Interviewer: A histidine sits on a helix in the middle of this site, with leucines nearby. It belongs to our target, a DNA transformation protein, shown here in what may be a single domain: MQLEFFVDTLNKHTTLETLTIRSVFGGKGILSQGIMFALIKGDKLYVRAVNSHYKQSFDALDYKPYESNWHSLTRNYPGLTNYYEIPSDLACHTLHIATLCGDIWDAAVEQQRIKATPTRIKDLPNMQYKTERMLRKAGITSIEELRQTGPVDAYRAICQQQQKHPGATLLYSIAGALEGIHWSIIPDTVKKTLSIEAGVDSAIV

The starting minibinder, 69 residues long, is: SSSEKIKFLKKLLKKAAKYAKRILKELIKSGGASPQERKDALRFLRLIASLILAILSALEELEEEKKKS

Backbone model:
């Protein structure tokens, strides 16, 4: 598979935005919108098994996983173990290649979207494992519960549980987490309102 | 060799047909298939159909080349 022919095929038969090329360990990685979905090395085309469905399909068709010698030369790199060689007898069949690559890229976009959705409190902005633990001890174990509770009541619940007076920065951290922003960029007027509602001295310098 | 390529493509065609049958059986079975699962099955059936068409085209080209030699 020649790089120019592959790019021309995708430009003609897919709706993928401008393709970019990146050197990847002796080959050419092909990307659209920063997401890699194919690799050309030598005359061979490799495509990304984005999820278990693609892996199962390629295994059922006995397609070769990316060469194990790649691992010995470049050390084990998990991102490259998810690539499968397209048989050379099929690499010239433009409609199949375009359909496959378009579907793979769409699946990669969806996977990235799912991974970017936070699932635990510690995965929110300003949050750490320790903060998640404090909230859990106060009876708040999910993002949904935290959102329903709100930052002021969550802060108060931690204060009741710990008997120690945590600083207002914790209050602002929870508020920023729920808004998807770093606590330090919360406007000072909002920080004052939160502190008044929570009954805590403002940490504003 | 053309003969080795033809043998490979015929084997691949059998594998593709077998895998398509398996996906179709899962799609036809009512019960438990979510809307997303049905959408995924149809996507992979479409991919396998495009593969079968590519294999048939490749076989036709190779058989034509054998007749000319």
């Amino acid at each position: 598979m020649q790089l120019e022919f592959f790019v021309d095929t995708l430009n003609k038969h897919t709706t993928l935005e401008t393709l970019t090329i990146r050197s990847v360990f002796g080959g050419k990685g092909i990307l659209s919108q920063g997401i890699m979905f194919a690799l050309i090395k030598g005359d061979k085309l490799y495509v990304r098994a984005v999820n278990s469905h693609y892996k199962q399909s390629f295994d059922a068709l006995d397609y070769k996983p990316y060469e194990s010698n790649w691992h010995s030369l470049t050390r084990n790199y998990p991102g490259l173990t998810n690539y499968y060689e397209i048989p050379s007898d099929l690499a010239c069949h433009t409609l199949h290649i375009a359909t496959l690559c378009g579907d793979i890229w769409d699946a990669a976009v969806e996977q990235q979207r799912i991974k970017a959705t936070p699932t635990r409190i510690k995965d929110l902005p300003n949050m750490q494992y320790k903060t998640e633990r404090m909230l859990r001890k106060a009876g708040i174990t999910s993002i949904e519960e935290l959102r329903q509770t709100g930052p002021v009541d969550a802060y108060r619940a931690i204060c009741q549980q710990q008997q120690k007076h945590p600083g207002a920065t914790l209050l602002y951290s929870i508020a920023g987490a729920l808004e998807g922003i770093h606590w330090s960029i919360i406007p000072d007027t909002v920080k004052k309102t939160l502190s008044i509602e929570a009954g805590v001295d403002s940490a504003i310098v | 060799s053309s003969s080795e390529k033809i043998k490979f493509l015929k084997k691949l065609l059998k594998k593709a047909a077998k895998y398509a049958k398996r996906i179709l059986k899962e799609l036809i079975k009512s019960g438990g298939a979510s809307p997303q699962e049905r959408k995924d099955a149809l996507r992979f059936l479409r991919l396998i159909a495009s593969l079968i068409l590519a294999i048939l085209s490749a076989l036709e080209e190779l058989e034509e080349e054998k007749k000319k030699s």

How do they meet?

Designer: Every structure and binding outcome here is a model's prediction, not a measurement. That histidine, the target's His96, touches Ser50, Leu51 and Ala54 on the binder's second helix. The binder's first helix runs past the target's Asp89, Leu61 and Ser57.

Interviewer: What does Leu9Phe do on that first helix?

Designer: Computed binding goes up, and this variant becomes the parent. Both side chains rest against the target's Asp89, though the ring may cover more surface. Elsewhere, binder Arg43 gains a salt bridge to target Asp103 and binder Tyr19 loses its hydrogen bond to target Ser57, so the cause may not be local.

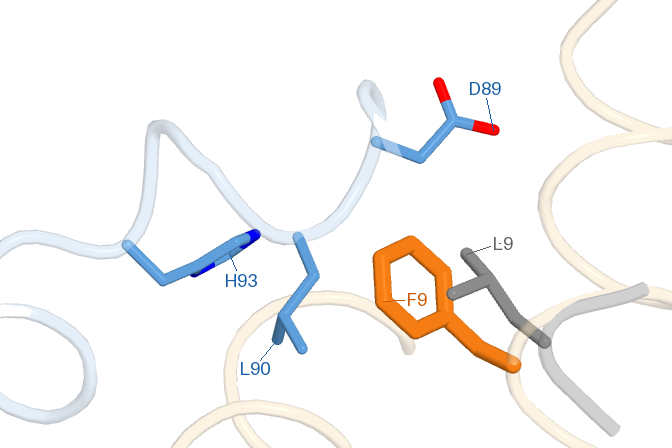
Leu9Phe near Asp89, Leu90 and His93, with the old side chain gray, the new one orange and target residues blue. These views use one predicted model apiece and draw its polar contacts as dashes; some don't hold up in repeat predictions, and the text doesn't count them.

Interviewer: And Leu47Phe, on the second helix?

Designer: By the model, it is less likely to bind, so the parent stays. Leucine touches the target's Thr99, Leu100 and Asp103, while phenylalanine shifts toward Phe58, Leu61 and His96, keeping Leu100. Those seem suitable neighbors, but binder Arg43 loses its bonds to target Tyr54 and Asp103. Perhaps this parent accommodates the ring poorly.

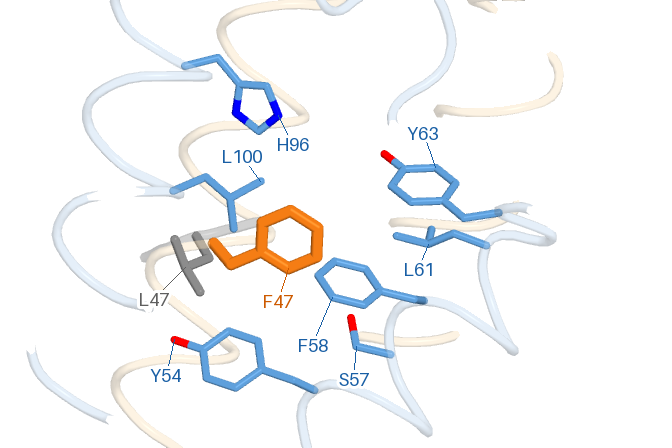
Leu47Phe with target residues including Phe58, Leu61, His96 and Leu100.

Interviewer: What about Lys5Arg/Phe44Gln/Leu47Phe?

Designer: Predicted binding rises, and all three mutations carry forward. Arg5 forms a salt bridge with the target's Asp89, which lysine only touched. Gln44 stays against the target's His53 and Tyr54 and hydrogen-bonds to Ser57. Phe47 settles among the target's Ser57, Phe58, Leu61, Tyr63, His96 and Leu100. Since that ring hurts on its own, its value seems to depend on the accompanying changes.

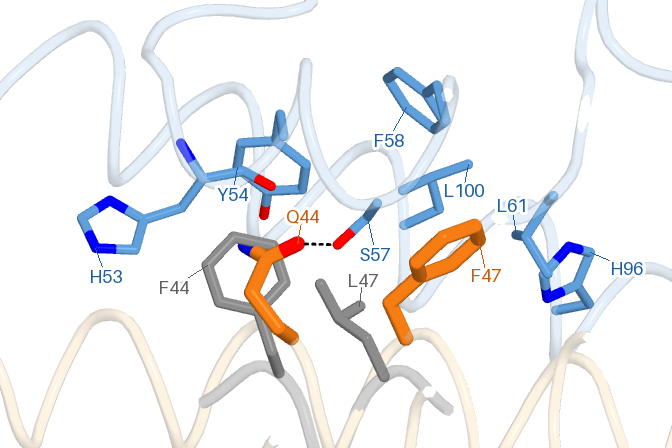
Leu47Phe and Phe44Gln with target residues including Tyr54, Ser57, Phe58 and Leu100.

Interviewer: How does Ala41Thr fare?

Designer: Computed binding holds level, and the mutation is left behind. Alanine has no lasting contact, and threonine only grazes the target's His53, probably too lightly to matter.

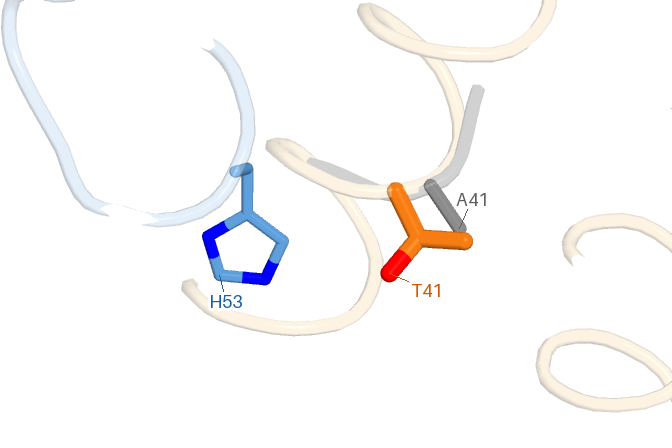
Ala41Thr beside the target's His53.

Interviewer: Lys39Phe?

Designer: The prediction is about the same, so lysine stays. Its salt bridge to the target's Glu110 gives way to a faint touch from the ring. That charge pair appears dispensable, perhaps because binder Arg43 also pairs with Glu110 in the parent.

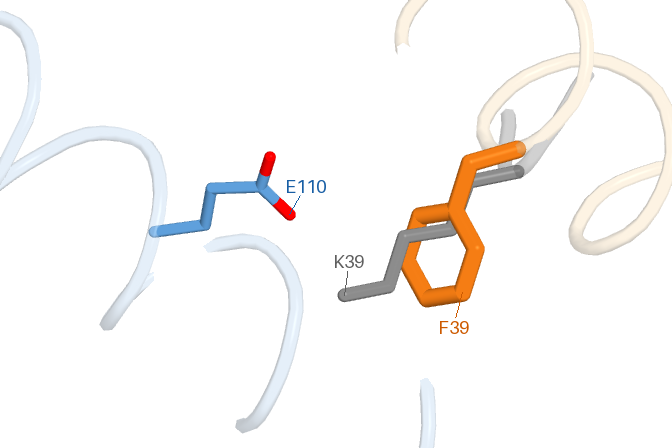
Lys39Phe beside the target's Glu110.

Interviewer: What happens with Lys15Arg/Phe47Trp?

Designer: By the model, it is about as likely to bind, and the parent stands. Arg15 preserves the salt bridge to the target's Asp62. Trp47 keeps most of phenylalanine's partners, trading target Tyr63 for Tyr54. The hydrophobic patch seems to accept a larger aromatic.

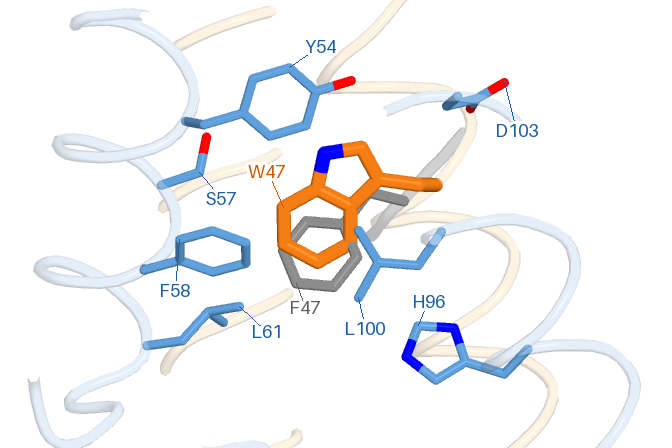
Phe47Trp with target residues including Tyr54, Phe58, Leu61 and Leu100.

Interviewer: And Arg43Asn/Phe47Val/Leu51Ala?

Designer: Computed binding falls sharply, so none is kept. Asn43 loses arginine's salt bridge to the target's Glu110. Val47 reaches only the target's Tyr54, and Ala51 merely brushes Leu61, Tyr63 and His96, where leucine sat firmly against Leu61, Leu90 and His96. Shorter side chains probably leave the center underfilled, though the blame cannot be divided.

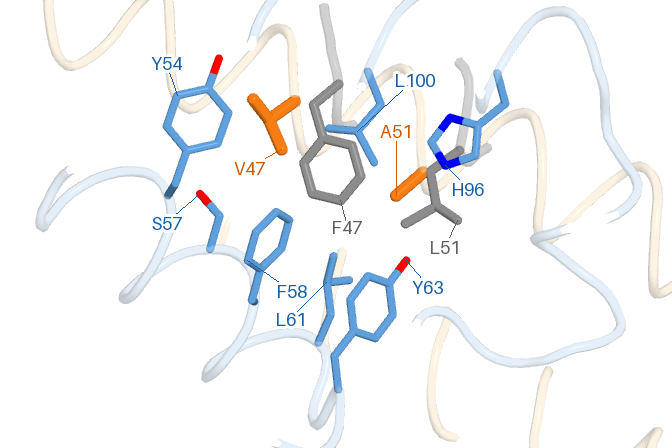
Phe47Val and Leu51Ala with target residues including Tyr54, Leu61, Tyr63 and His96.

Interviewer: What does Phe8Ile/Phe47Leu give?

Designer: A variant far less likely to bind, by the model, and it is set aside. Ile8 gives up the ring's contact with the target's Pro87. Leu47 touches the target's Tyr54, Phe58 and Leu100 but misses Leu61 and His96. Either lost ring could be responsible.

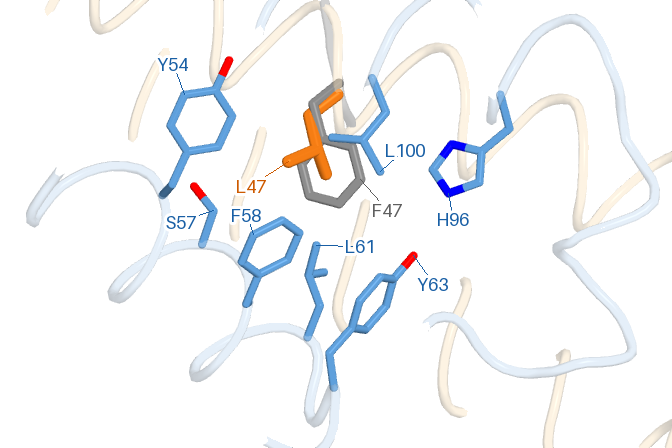
Phe47Leu with target residues including Tyr54, Phe58, Leu61 and Leu100.

Interviewer: What about Gln44Phe, restoring the starting residue?

Designer: Predicted binding drops steeply, so glutamine remains. Phenylalanine still lies against the target's His53 and Tyr54 but cannot hydrogen-bond to Ser57. Binder Phe47 also loses target Ser57, and binder Ile48 loses target Leu61. This isolates glutamine's contribution. Both variants with phenylalanine at 44 and 47 fall behind their parents, suggesting that the ring at 47 needs a slimmer, polar neighbor.

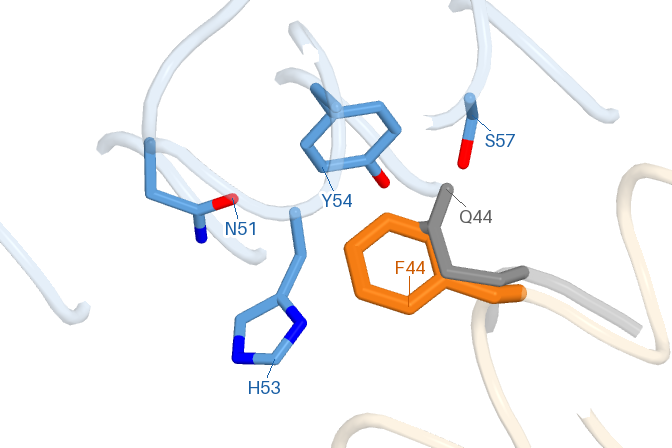
Gln44Phe with the target's Asn51, His53, Tyr54 and Ser57.

Interviewer: Ile55Met, farther along that helix?

Designer: Computed binding goes down a long way, and isoleucine stays. Methionine presses against the target's Leu90, which isoleucine scarcely reaches, but binder Phe8, Lys15 and Gln36 lose their contacts with target Pro87, Leu61 and Glu110, respectively. The longer side chain may nudge the binder out of position.

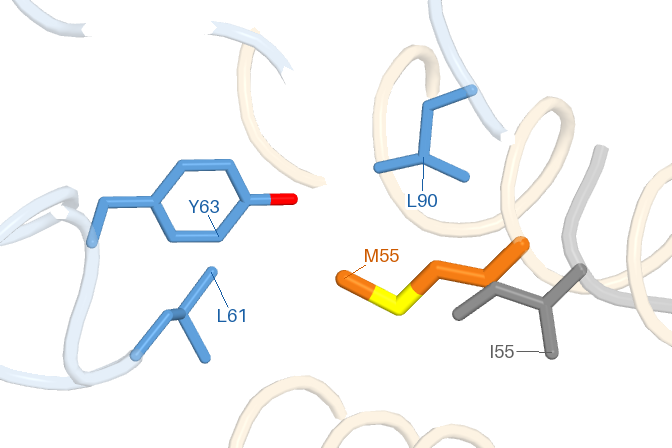
Ile55Met with the target's Leu61, Tyr63 and Leu90.

Interviewer: How about Tyr19Phe, on the first helix?

Designer: Computed binding is essentially unchanged, so the parent holds. Without the hydroxyl, the hydrogen bond to the target's Ser57 disappears, but the ring stays on Ser57 and Ala60 and adds Gln56. Tyrosine's bond apparently contributes little.

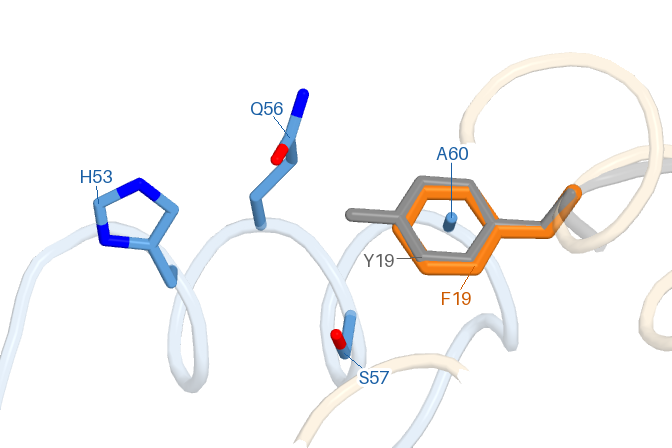
Tyr19Phe with the target's His53, Gln56, Ser57 and Ala60.

Interviewer: And Glu37Ala/Leu51Val/Ala58Pro?

Designer: The model rates binding about equally likely, and none carries forward. Ala37 loses only a glancing contact with the target's His53. Val51 keeps the target's Leu61 and His96 but drops Leu90, while Pro58 meets His93 more fully than alanine. These changes may each be mild, or may offset one another.

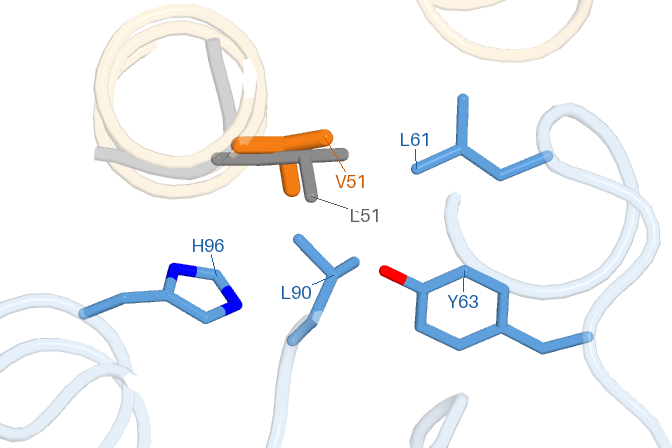
Leu51Val with the target's Leu61, Tyr63, Leu90 and His96.

Interviewer: What does Gln36Arg do?

Designer: It leaves predicted binding about where it is, so glutamine stays. One might expect a salt bridge with the target's Glu110, but arginine abandons glutamine's hydrogen bond there and leans on the target's Ile114. The exchange looks roughly even.

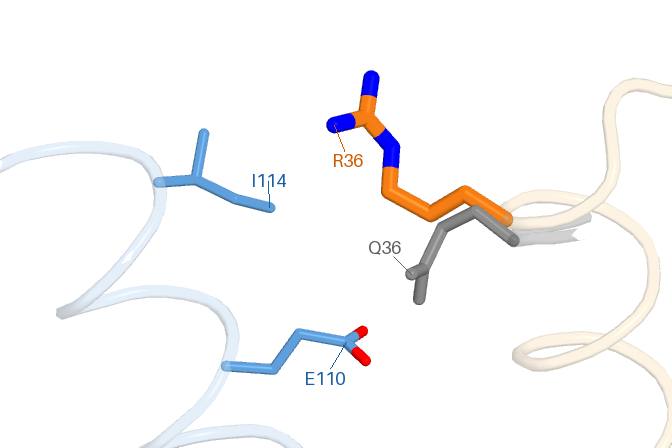
Gln36Arg with the target's Glu110 and Ile114.

Interviewer: And Gln36Arg/Asp40Leu/Phe47Ile?

Designer: By the model, binding becomes much less likely, and the parent is retained. Arg36 now finds no steady partner. Leu40 stays on the target's His53 and removes a negative charge near Glu110, yet binder Lys39 and Arg43 lose their salt bridges to that glutamate. Ile47 touches the target's Tyr54, Leu100 and Asp103, leaving Phe58, Leu61 and His96. Gln36Arg alone is neutral, so suspicion falls on the other two, especially the lost ring.

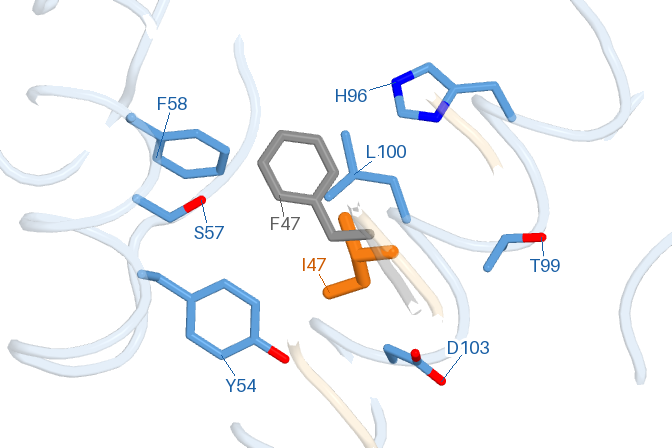
Phe47Ile with target residues including Tyr54, Phe58, Leu100 and Asp103.

Interviewer: What about Tyr19Gln/Ala58Ile?

Designer: Computed binding goes up, and both mutations are kept. Gln19 hydrogen-bonds to the target's Gln56 as well as Ser57, still touching Ala60. Where alanine hardly reaches the target's His93, Ile58 lies against Asp89, Leu90 and His93. Better polar pairing and fuller packing are both plausible reasons, and no variant separates them.

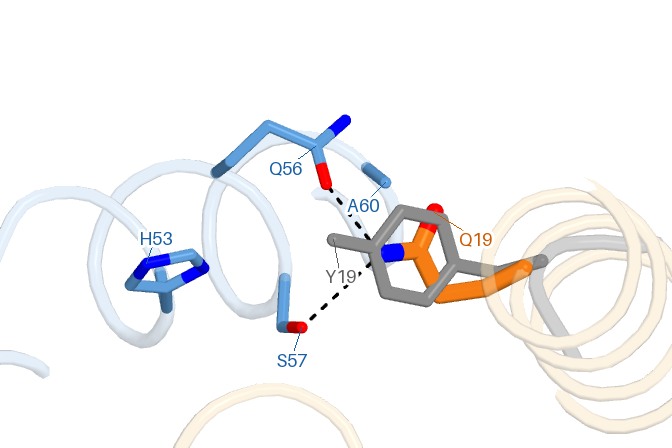
Tyr19Gln with the target's His53, Gln56, Ser57 and Ala60.

Interviewer: Which design is best overall?

Designer: That one, carrying Lys5Arg/Leu9Phe/Tyr19Gln/Phe44Gln/Leu47Phe/Ala58Ile. The model finds it far more likely to bind than the start and is confident in its interface. Its sequence is: SSSERIKFFKKLLKKAAKQAKRILKELIKSGGASPQERKDALRQLRFIASLILAILSILEELEEEKKKS

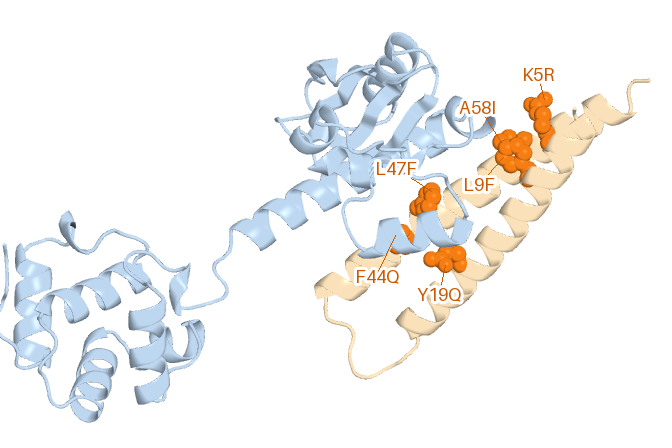
The final complex, with the target pale blue, the binder pale orange and side chains that differ from the start as orange spheres.

Interviewer: So what does this target want from a binder?

Designer: The predictions favor an aromatic at binder position 47, against the target's Phe58, Leu61, His96 and Leu100, provided position 44 offers glutamine to the target's Ser57. Around that center they favor hydrophobic side chains: Phe8 on target Pro87, Phe9 and Ile58 by target Asp89 and Leu90, and leucine or perhaps valine at 51. The best design also places Gln19 by the target's Gln56 and Ser57, and positive charges at 5, 15, 43 and 46 opposite its Asp89, Asp62, Glu110 and Asp103, though these are not tested singly. Binder positions 36, 39 and 41 look tolerant. The predictions argue against phenylalanine at both 44 and 47, against methionine at 55 and, from combined mutations only, against an aliphatic residue at 47 once Gln44 is in place.